Shaping a minibinder against a bacterial DUF1844 domain-containing protein

The surface that this binder covers is a mostly helical face of a bacterial DUF1844 domain-containing protein, where tyrosine, methionine and valine side chains lie among charged ones. The 93-residue minibinder meets it chiefly with its first helix. Every structure and binding outcome here is computed, not measured.

Target sequence: MAEAPPSTVSFTAFVLSLAQAAAVHFGDRPDSSTGQKTTDLDAARQMIDTLAMIDEKIRGNLIIQERQLIEQLLYELRMKYVEMTQR

Starting binder: SERELYYTLLNIMQVAIYAYRRGDMRRFREYLRRFAEAAREYIRLRGEPSMRELERILELAAESYAMDPREFRRYRERPEVRRALEELRRAAR

Structure prediction before any mutation:
Amino acid sequence: MAEAPPSTVSFTAFVLSLAQAAAVHFGDRPDSSTGQKTTDLDAARQMIDTLAMIDEKIRGNLIIQERQLIEQLLYELRMKYVEMTQR
Amino acid sequence: SERELYYTLLNIMQVAIYAYRRGDMRRFREYLRRFAEAAREYIRLRGEPSMRELERILELAAESYAMDPREFRRYRERPEVRRALEELRRAAR
């Protein structure tokens, strides 16, 4: 039985998973372990800070599409954070 | 809290700078407006010397995008940014 070729574990998949974790902490998606939505803005901030740290440390080592992705994700997450703090 | 508001201000400016770099002038102006609104609240809570802290936030946000000094100067000299900073200086007196 042939399985699909293994997906490359990729920078794209990794940063998307961090963005999904932030969505859970914003309360937009249920926590997969509990099935419940909770808002934890400190945890969301930590996810944003993690992405920002990765962006800084690997600056210059990404192809343009990967840089555009992480910058776009940070942009969207930061906008969401601002929205959640300015209600 | 002052700390949460400081972090919010940093994120607002980071959004504004990225929008500016992408040519999204609508989003850039919107987030400058949001920055000014939140910064007035920060000034109210901190008093003097909050203006120095606001200018440091601008520097940190520019550093998030590795702006060189010439690009940062151009950003700061945008009429929208100059106007916002002057408005906040008056509010901080």

Each variant carries several binder mutations and is compared with the baseline, the best design so far.

Q: What happens with arginine in place of Glu4, tryptophan in place of Tyr31 and leucine in place of Ala38?

A: Predicted binding is improved, and this becomes the baseline. On the first helix, Arg4 rests against target Thr85, whereas glutamate has no steady partner. On the second, Trp31 keeps target Met79 but loses Val82, and Leu38 stays peripheral. No single mutation can be credited.

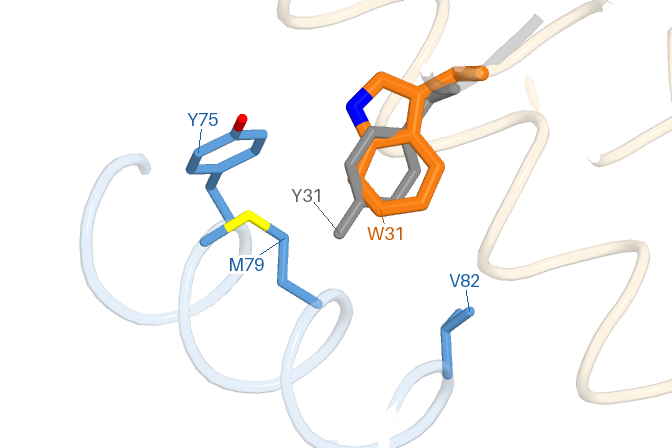
Tryptophan in place of Tyr31 near target Tyr75, Met79 and Val82, with the old side chain gray, the new orange and target residues blue. Only one of the repeated predictions is pictured each time, with dashes for its possible hydrogen bonds; a bond that most other predictions lack is treated as absent in the text.

Q: How about valine in place of Thr8, aspartate in place of Gln14 and histidine in place of Tyr18?

A: Computed binding goes down sharply, with no reliable placement of the binder. The original residues hydrogen-bond to target Thr85, Arg78 and Gln72 respectively, and valine lacks threonine's hydroxyl.

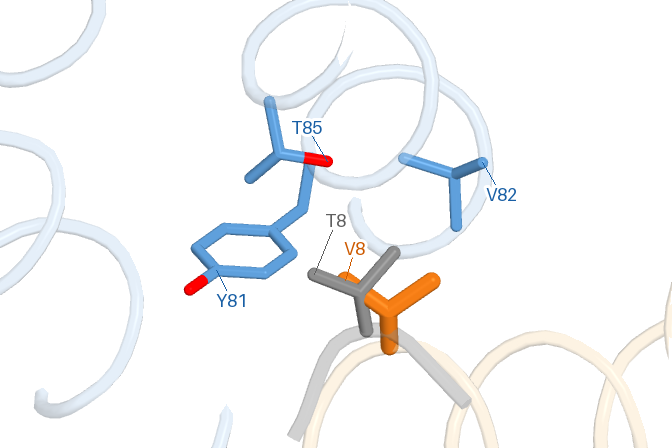
Valine in place of Thr8, near target Val82 and Thr85.

Q: What follows from isoleucine in place of Val15, histidine in place of Tyr18, tryptophan in place of Glu63 and valine in place of Ala66?

A: The variant comes out far behind in the prediction, its docking uncertain. Val15 and Tyr18 both lie against target Tyr75, so reshaping them may spoil that fit.

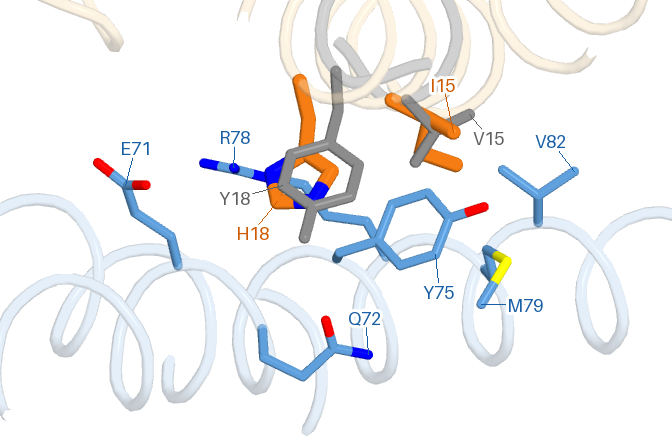
Isoleucine and histidine at binder positions 15 and 18, near target Glu71, Tyr75 and Arg78.

Q: And tryptophan in place of Tyr7, proline in place of Ile12 and methionine in place of Leu38?

A: Predicted binding is greatly reduced, and no dependable arrangement emerges. Ile12 touches target Val82, and proline, lacking a backbone amide hydrogen, probably disturbs the main binding helix.

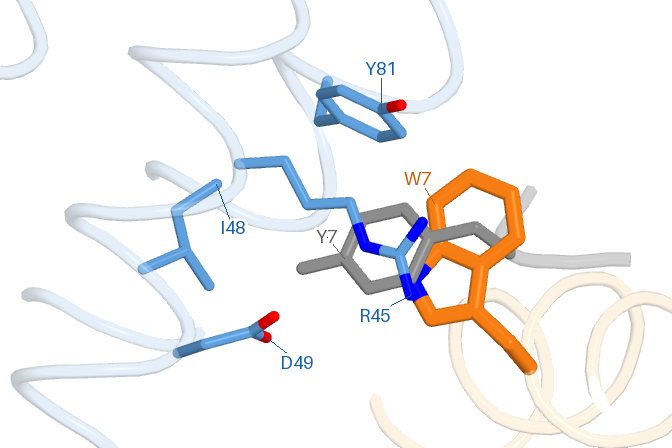
Tryptophan in place of Tyr7, near target Arg45, Asp49 and Tyr81.

Q: What about glutamate in place of Gln14 and tryptophan in place of both Tyr18 and Ala66?

A: This is predicted to destabilize the complex severely. Glu14 gains salt bridges to target Arg45 and Arg78, and Trp66 reaches target Glu56. However, hydrogen bonds to target Asp49, Arg59, Gln72 and Gln86 disappear, perhaps outweighing those gains.

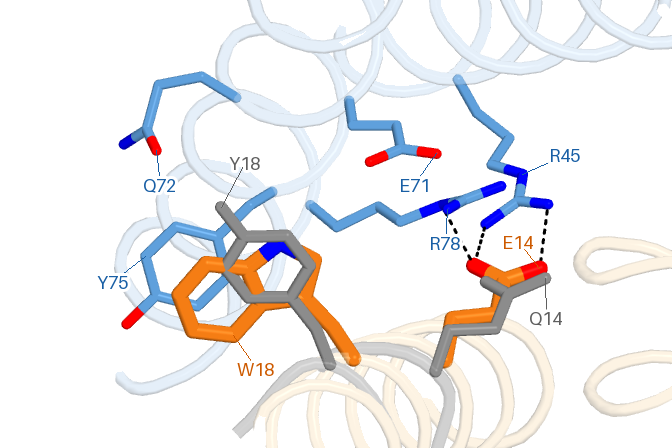
Glutamate and tryptophan at binder positions 14 and 18, near target Arg45, Tyr75 and Arg78.

Q: What comes of tyrosine in place of Asn11, Trp31 and Ala66, with aspartate in place of Gln14?

A: The variant comes out ahead in the prediction and becomes the baseline. Where Asn11 touches only target Arg78, Tyr11 also meets target Arg45, Ile48 and Tyr81 and hydrogen-bonds to Asp49. A ring with a polar tip seems suited to this mixed patch. Asp14 turns a hydrogen bond with target Arg78 into a salt bridge, while Tyr31 and the loop residue Tyr66 hydrogen-bond to target Glu83 and Arg59 respectively. Their separate contributions are unknown.

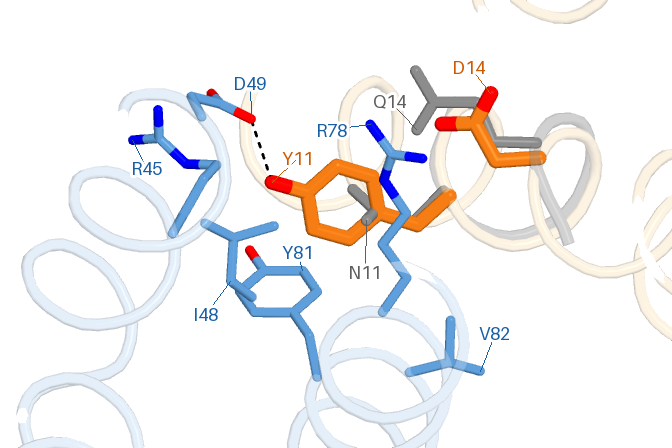
Tyrosine and aspartate at binder positions 11 and 14, near target Asp49, Arg78 and Tyr81.

Q: How about glycine in place of Ser64, glutamate in place of Tyr65 and leucine in place of Tyr66?

A: Computed binding goes down steeply. These positions, around the third helix's end, lose steady contact with the target, including the tyrosines' hydrogen bonds to its Arg78 and Arg59.

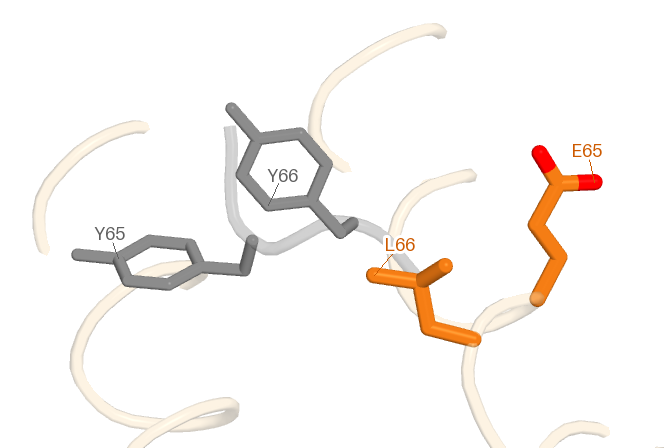
Glutamate and leucine at binder positions 65 and 66, with the old binder superimposed on the new pose.

Q: What happens with arginine in place of Thr8, tyrosine in place of Asp14, leucine in place of Val15 and glycine in place of Tyr66?

A: Predicted binding is much reduced. Arg8 hydrogen-bonds to the backbone of target Thr85, but target Arg78 loses its salt bridge and its contact with binder position 15. Gly66 only grazes target Arg59.

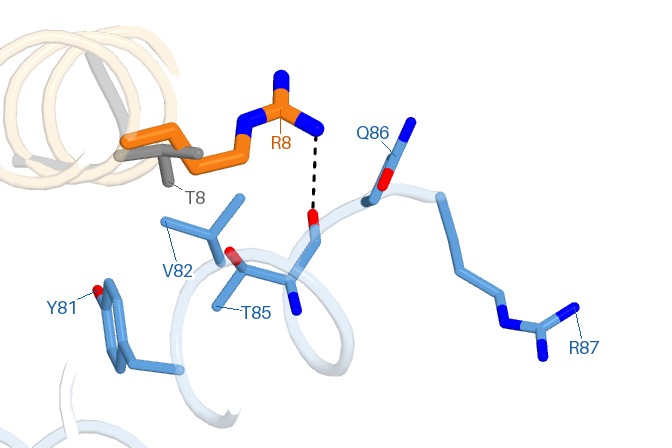
Arginine in place of Thr8, near target Thr85 and Gln86.

Q: And histidine in place of both Arg4 and Tyr11, with valine in place of Tyr31?

A: The prediction puts this far behind, without a trustworthy pose. Histidine, shorter and mostly neutral, probably sustains neither Arg4's salt bridge to target Asp42 nor Tyr11's reach to target Asp49.

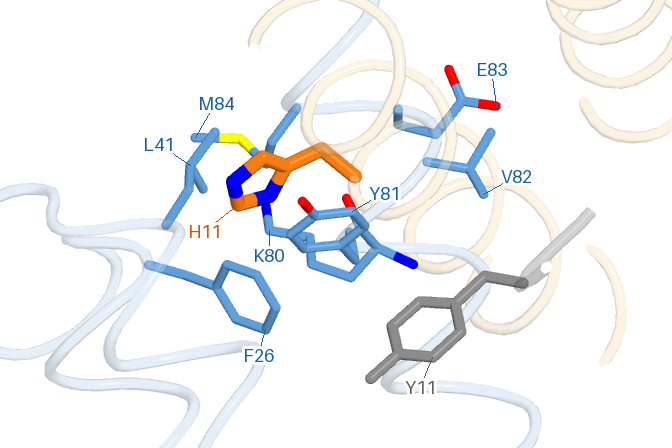
Histidine in place of Tyr11, overlaid on the earlier pose, with target Tyr81 and Val82.

Q: What about glutamate in place of Asp24, isoleucine in place of Arg27 and alanine in place of Arg34?

A: Computed binding drops a long way, leaving the geometry unresolved. In the baseline, Arg27 hydrogen-bonds to target Tyr75 and Arg34 pairs with target Glu83. Nonpolar replacements can supply neither second-helix link.

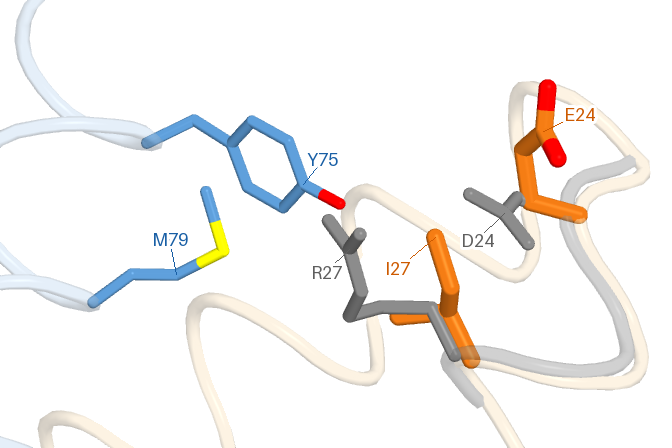
Glutamate and isoleucine at binder positions 24 and 27, overlaid on the earlier pose, with target Tyr75 and Met79.

Q: What follows from leucine in place of Tyr7, glutamate in place of Asp14 and phenylalanine in place of Val15?

A: These are predicted to destabilize the complex greatly, and placement is unreliable. Val15 sits among target Tyr75, Arg78 and Met79, where a phenyl ring may not fit.

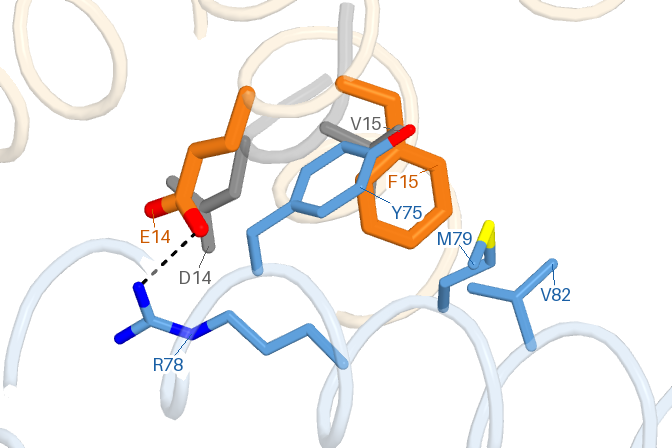
Glutamate and phenylalanine at binder positions 14 and 15, near target Tyr75, Arg78 and Met79.

Q: How about phenylalanine in place of Tyr11, glutamate in place of Arg27 and lysine in place of Arg34?

A: Predicted binding is sharply reduced, with no clear docking. Phenylalanine lacks the hydroxyl that bonds to target Asp49, though the charge reversal at binder position 27 could matter as much.

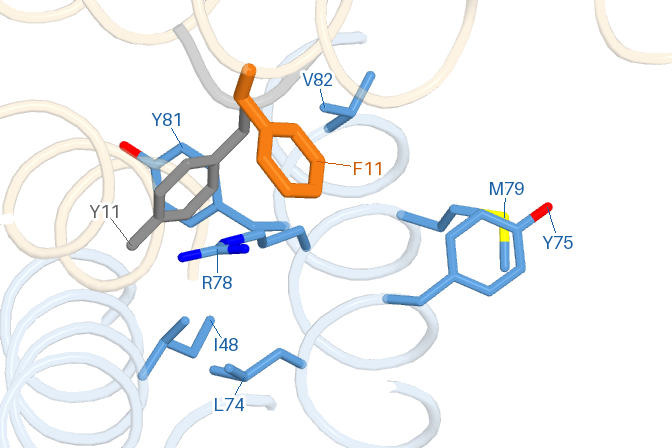
Phenylalanine in place of Tyr11, overlaid on the earlier pose, with target Ile48, Arg78 and Tyr81.

Q: What comes of serine in place of both Tyr11 and Asp24, with phenylalanine in place of Tyr18?

A: This falls far behind in the prediction. Of Tyr11's partners, Ser11 keeps only target Arg78. That is the likeliest cause, since Phe18 retains target Glu71 and Tyr75, and Asp24 has little contact to lose.

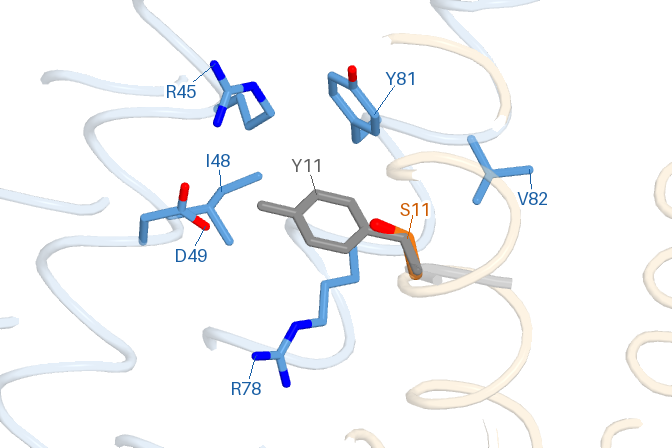
Serine in place of Tyr11, near target Asp49, Arg78 and Tyr81.

Q: And arginine in place of Tyr11, phenylalanine in place of both Ile12 and Arg27, and asparagine in place of Tyr65?

A: Computed binding goes down heavily, and no convincing complex forms. Arg11 would bring positive charge near target Arg45 and Arg78, which may repel it.

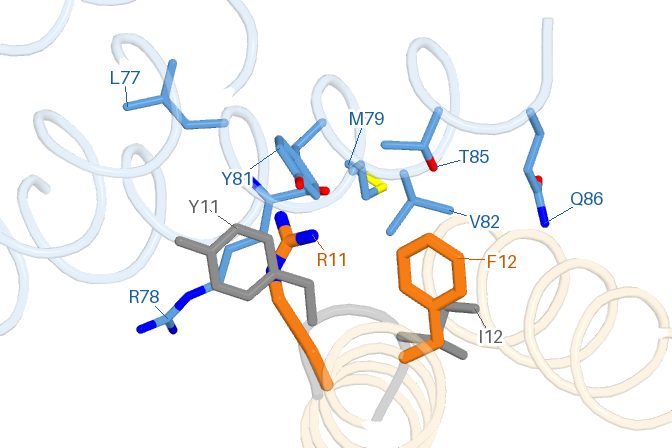
Arginine and phenylalanine at binder positions 11 and 12, overlaid on the earlier pose, with target Arg78 and Val82.

Q: What about glutamate in place of Tyr7, tryptophan in place of Ile12, methionine in place of Tyr18 and glutamine in place of Tyr65?

A: Predicted binding is far weaker, and the pose is doubtful. The binder gives up tyrosines that meet target Arg45, Tyr75 and Arg78, while tryptophan may crowd target Val82.

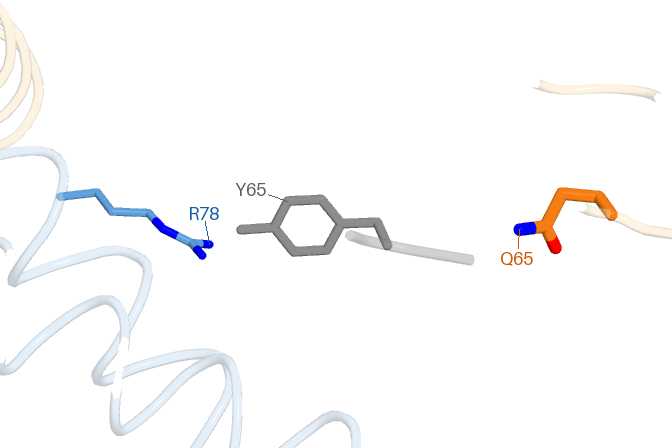
Glutamine in place of Tyr65, overlaid on the earlier pose, with target Arg78.

Q: What happens with phenylalanine in place of Val15, methionine in place of Tyr31 and tryptophan in place of Tyr65?

A: Strong destabilization is predicted, without a settled arrangement. Bulk at binder position 15 is again a suspect, as is losing Tyr31's hydrogen bond to target Glu83.

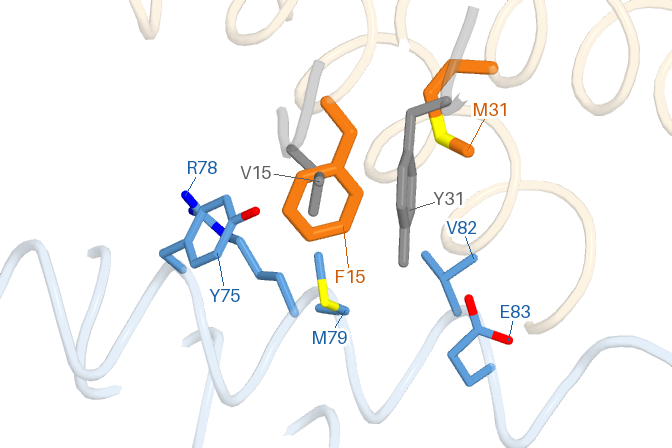
Phenylalanine and methionine at binder positions 15 and 31, near target Tyr75, Met79 and Glu83.

Q: How about alanine in place of Val15, valine in place of Ala19 and aspartate in place of Pro49?

A: Computed binding goes up, and all three are kept. Ala15 lets go of target Arg78 but retains Tyr75 and Met79. One turn along, Val19 settles against target Tyr75, which alanine only brushes, so shifting the bulk may improve the fit. Binder Arg22 gains a salt bridge to target Glu71. The binder's own Asp49, in a loop, has no steady target contact to explain any effect.

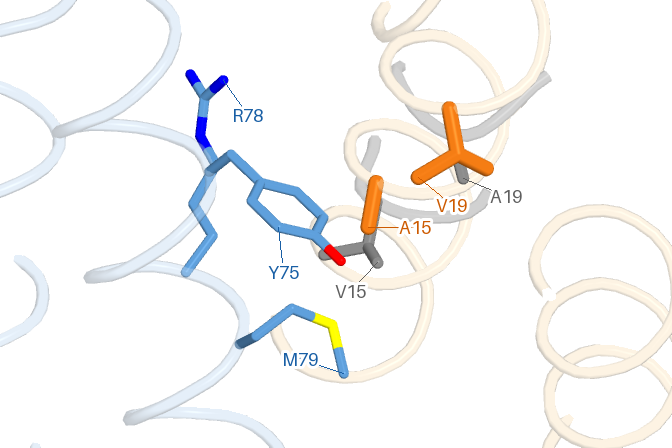
Alanine and valine at binder positions 15 and 19, near target Tyr75, Arg78 and Met79.

This last variant is the best overall, far ahead of the start in the prediction and with a confidently modelled interface.

Final binder: SERRLYYTLLYIMDAAIYVYRRGDMRRFREYLRRFAELAREYIRLRGEDSMRELERILELAAESYYMDPREFRRYRERPEVRRALEELRRAAR

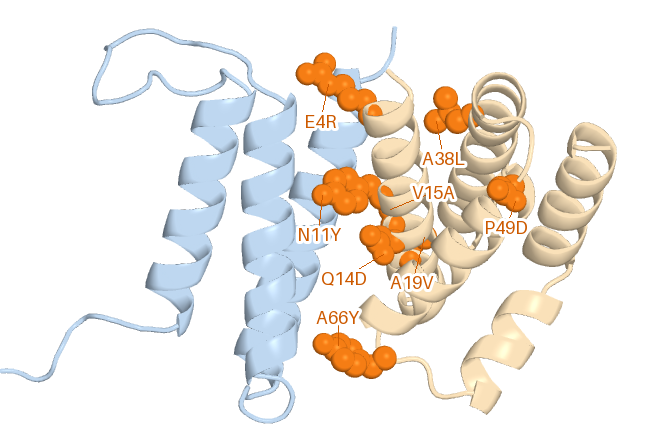
The final complex, with the target pale blue, the binder pale orange and side chains that differ from the start as orange spheres.

The predictions favor an interface carried by the binder's first helix: tyrosine at 11 for target Ile48, Asp49, Arg78 and Tyr81, aspartate at 14 for target Arg78, and small Ala15 with Tyr18 and Val19 around target Tyr75. Binder Tyr7, Thr8 and Ile12 cover target Tyr81, Val82 and Thr85. Farther out, binder arginines at 4, 22 and 34 pair with target Asp42, Glu71 and Glu83, while tyrosines at 31 and 66 hydrogen-bond to target Tyr75 and Arg59.

They disfavor variants that put proline in the first helix, enlarge position 15, replace Tyr11 or strip the polar contacts at 65 and 66. Because the mutations always come in groups, each preference remains an inference.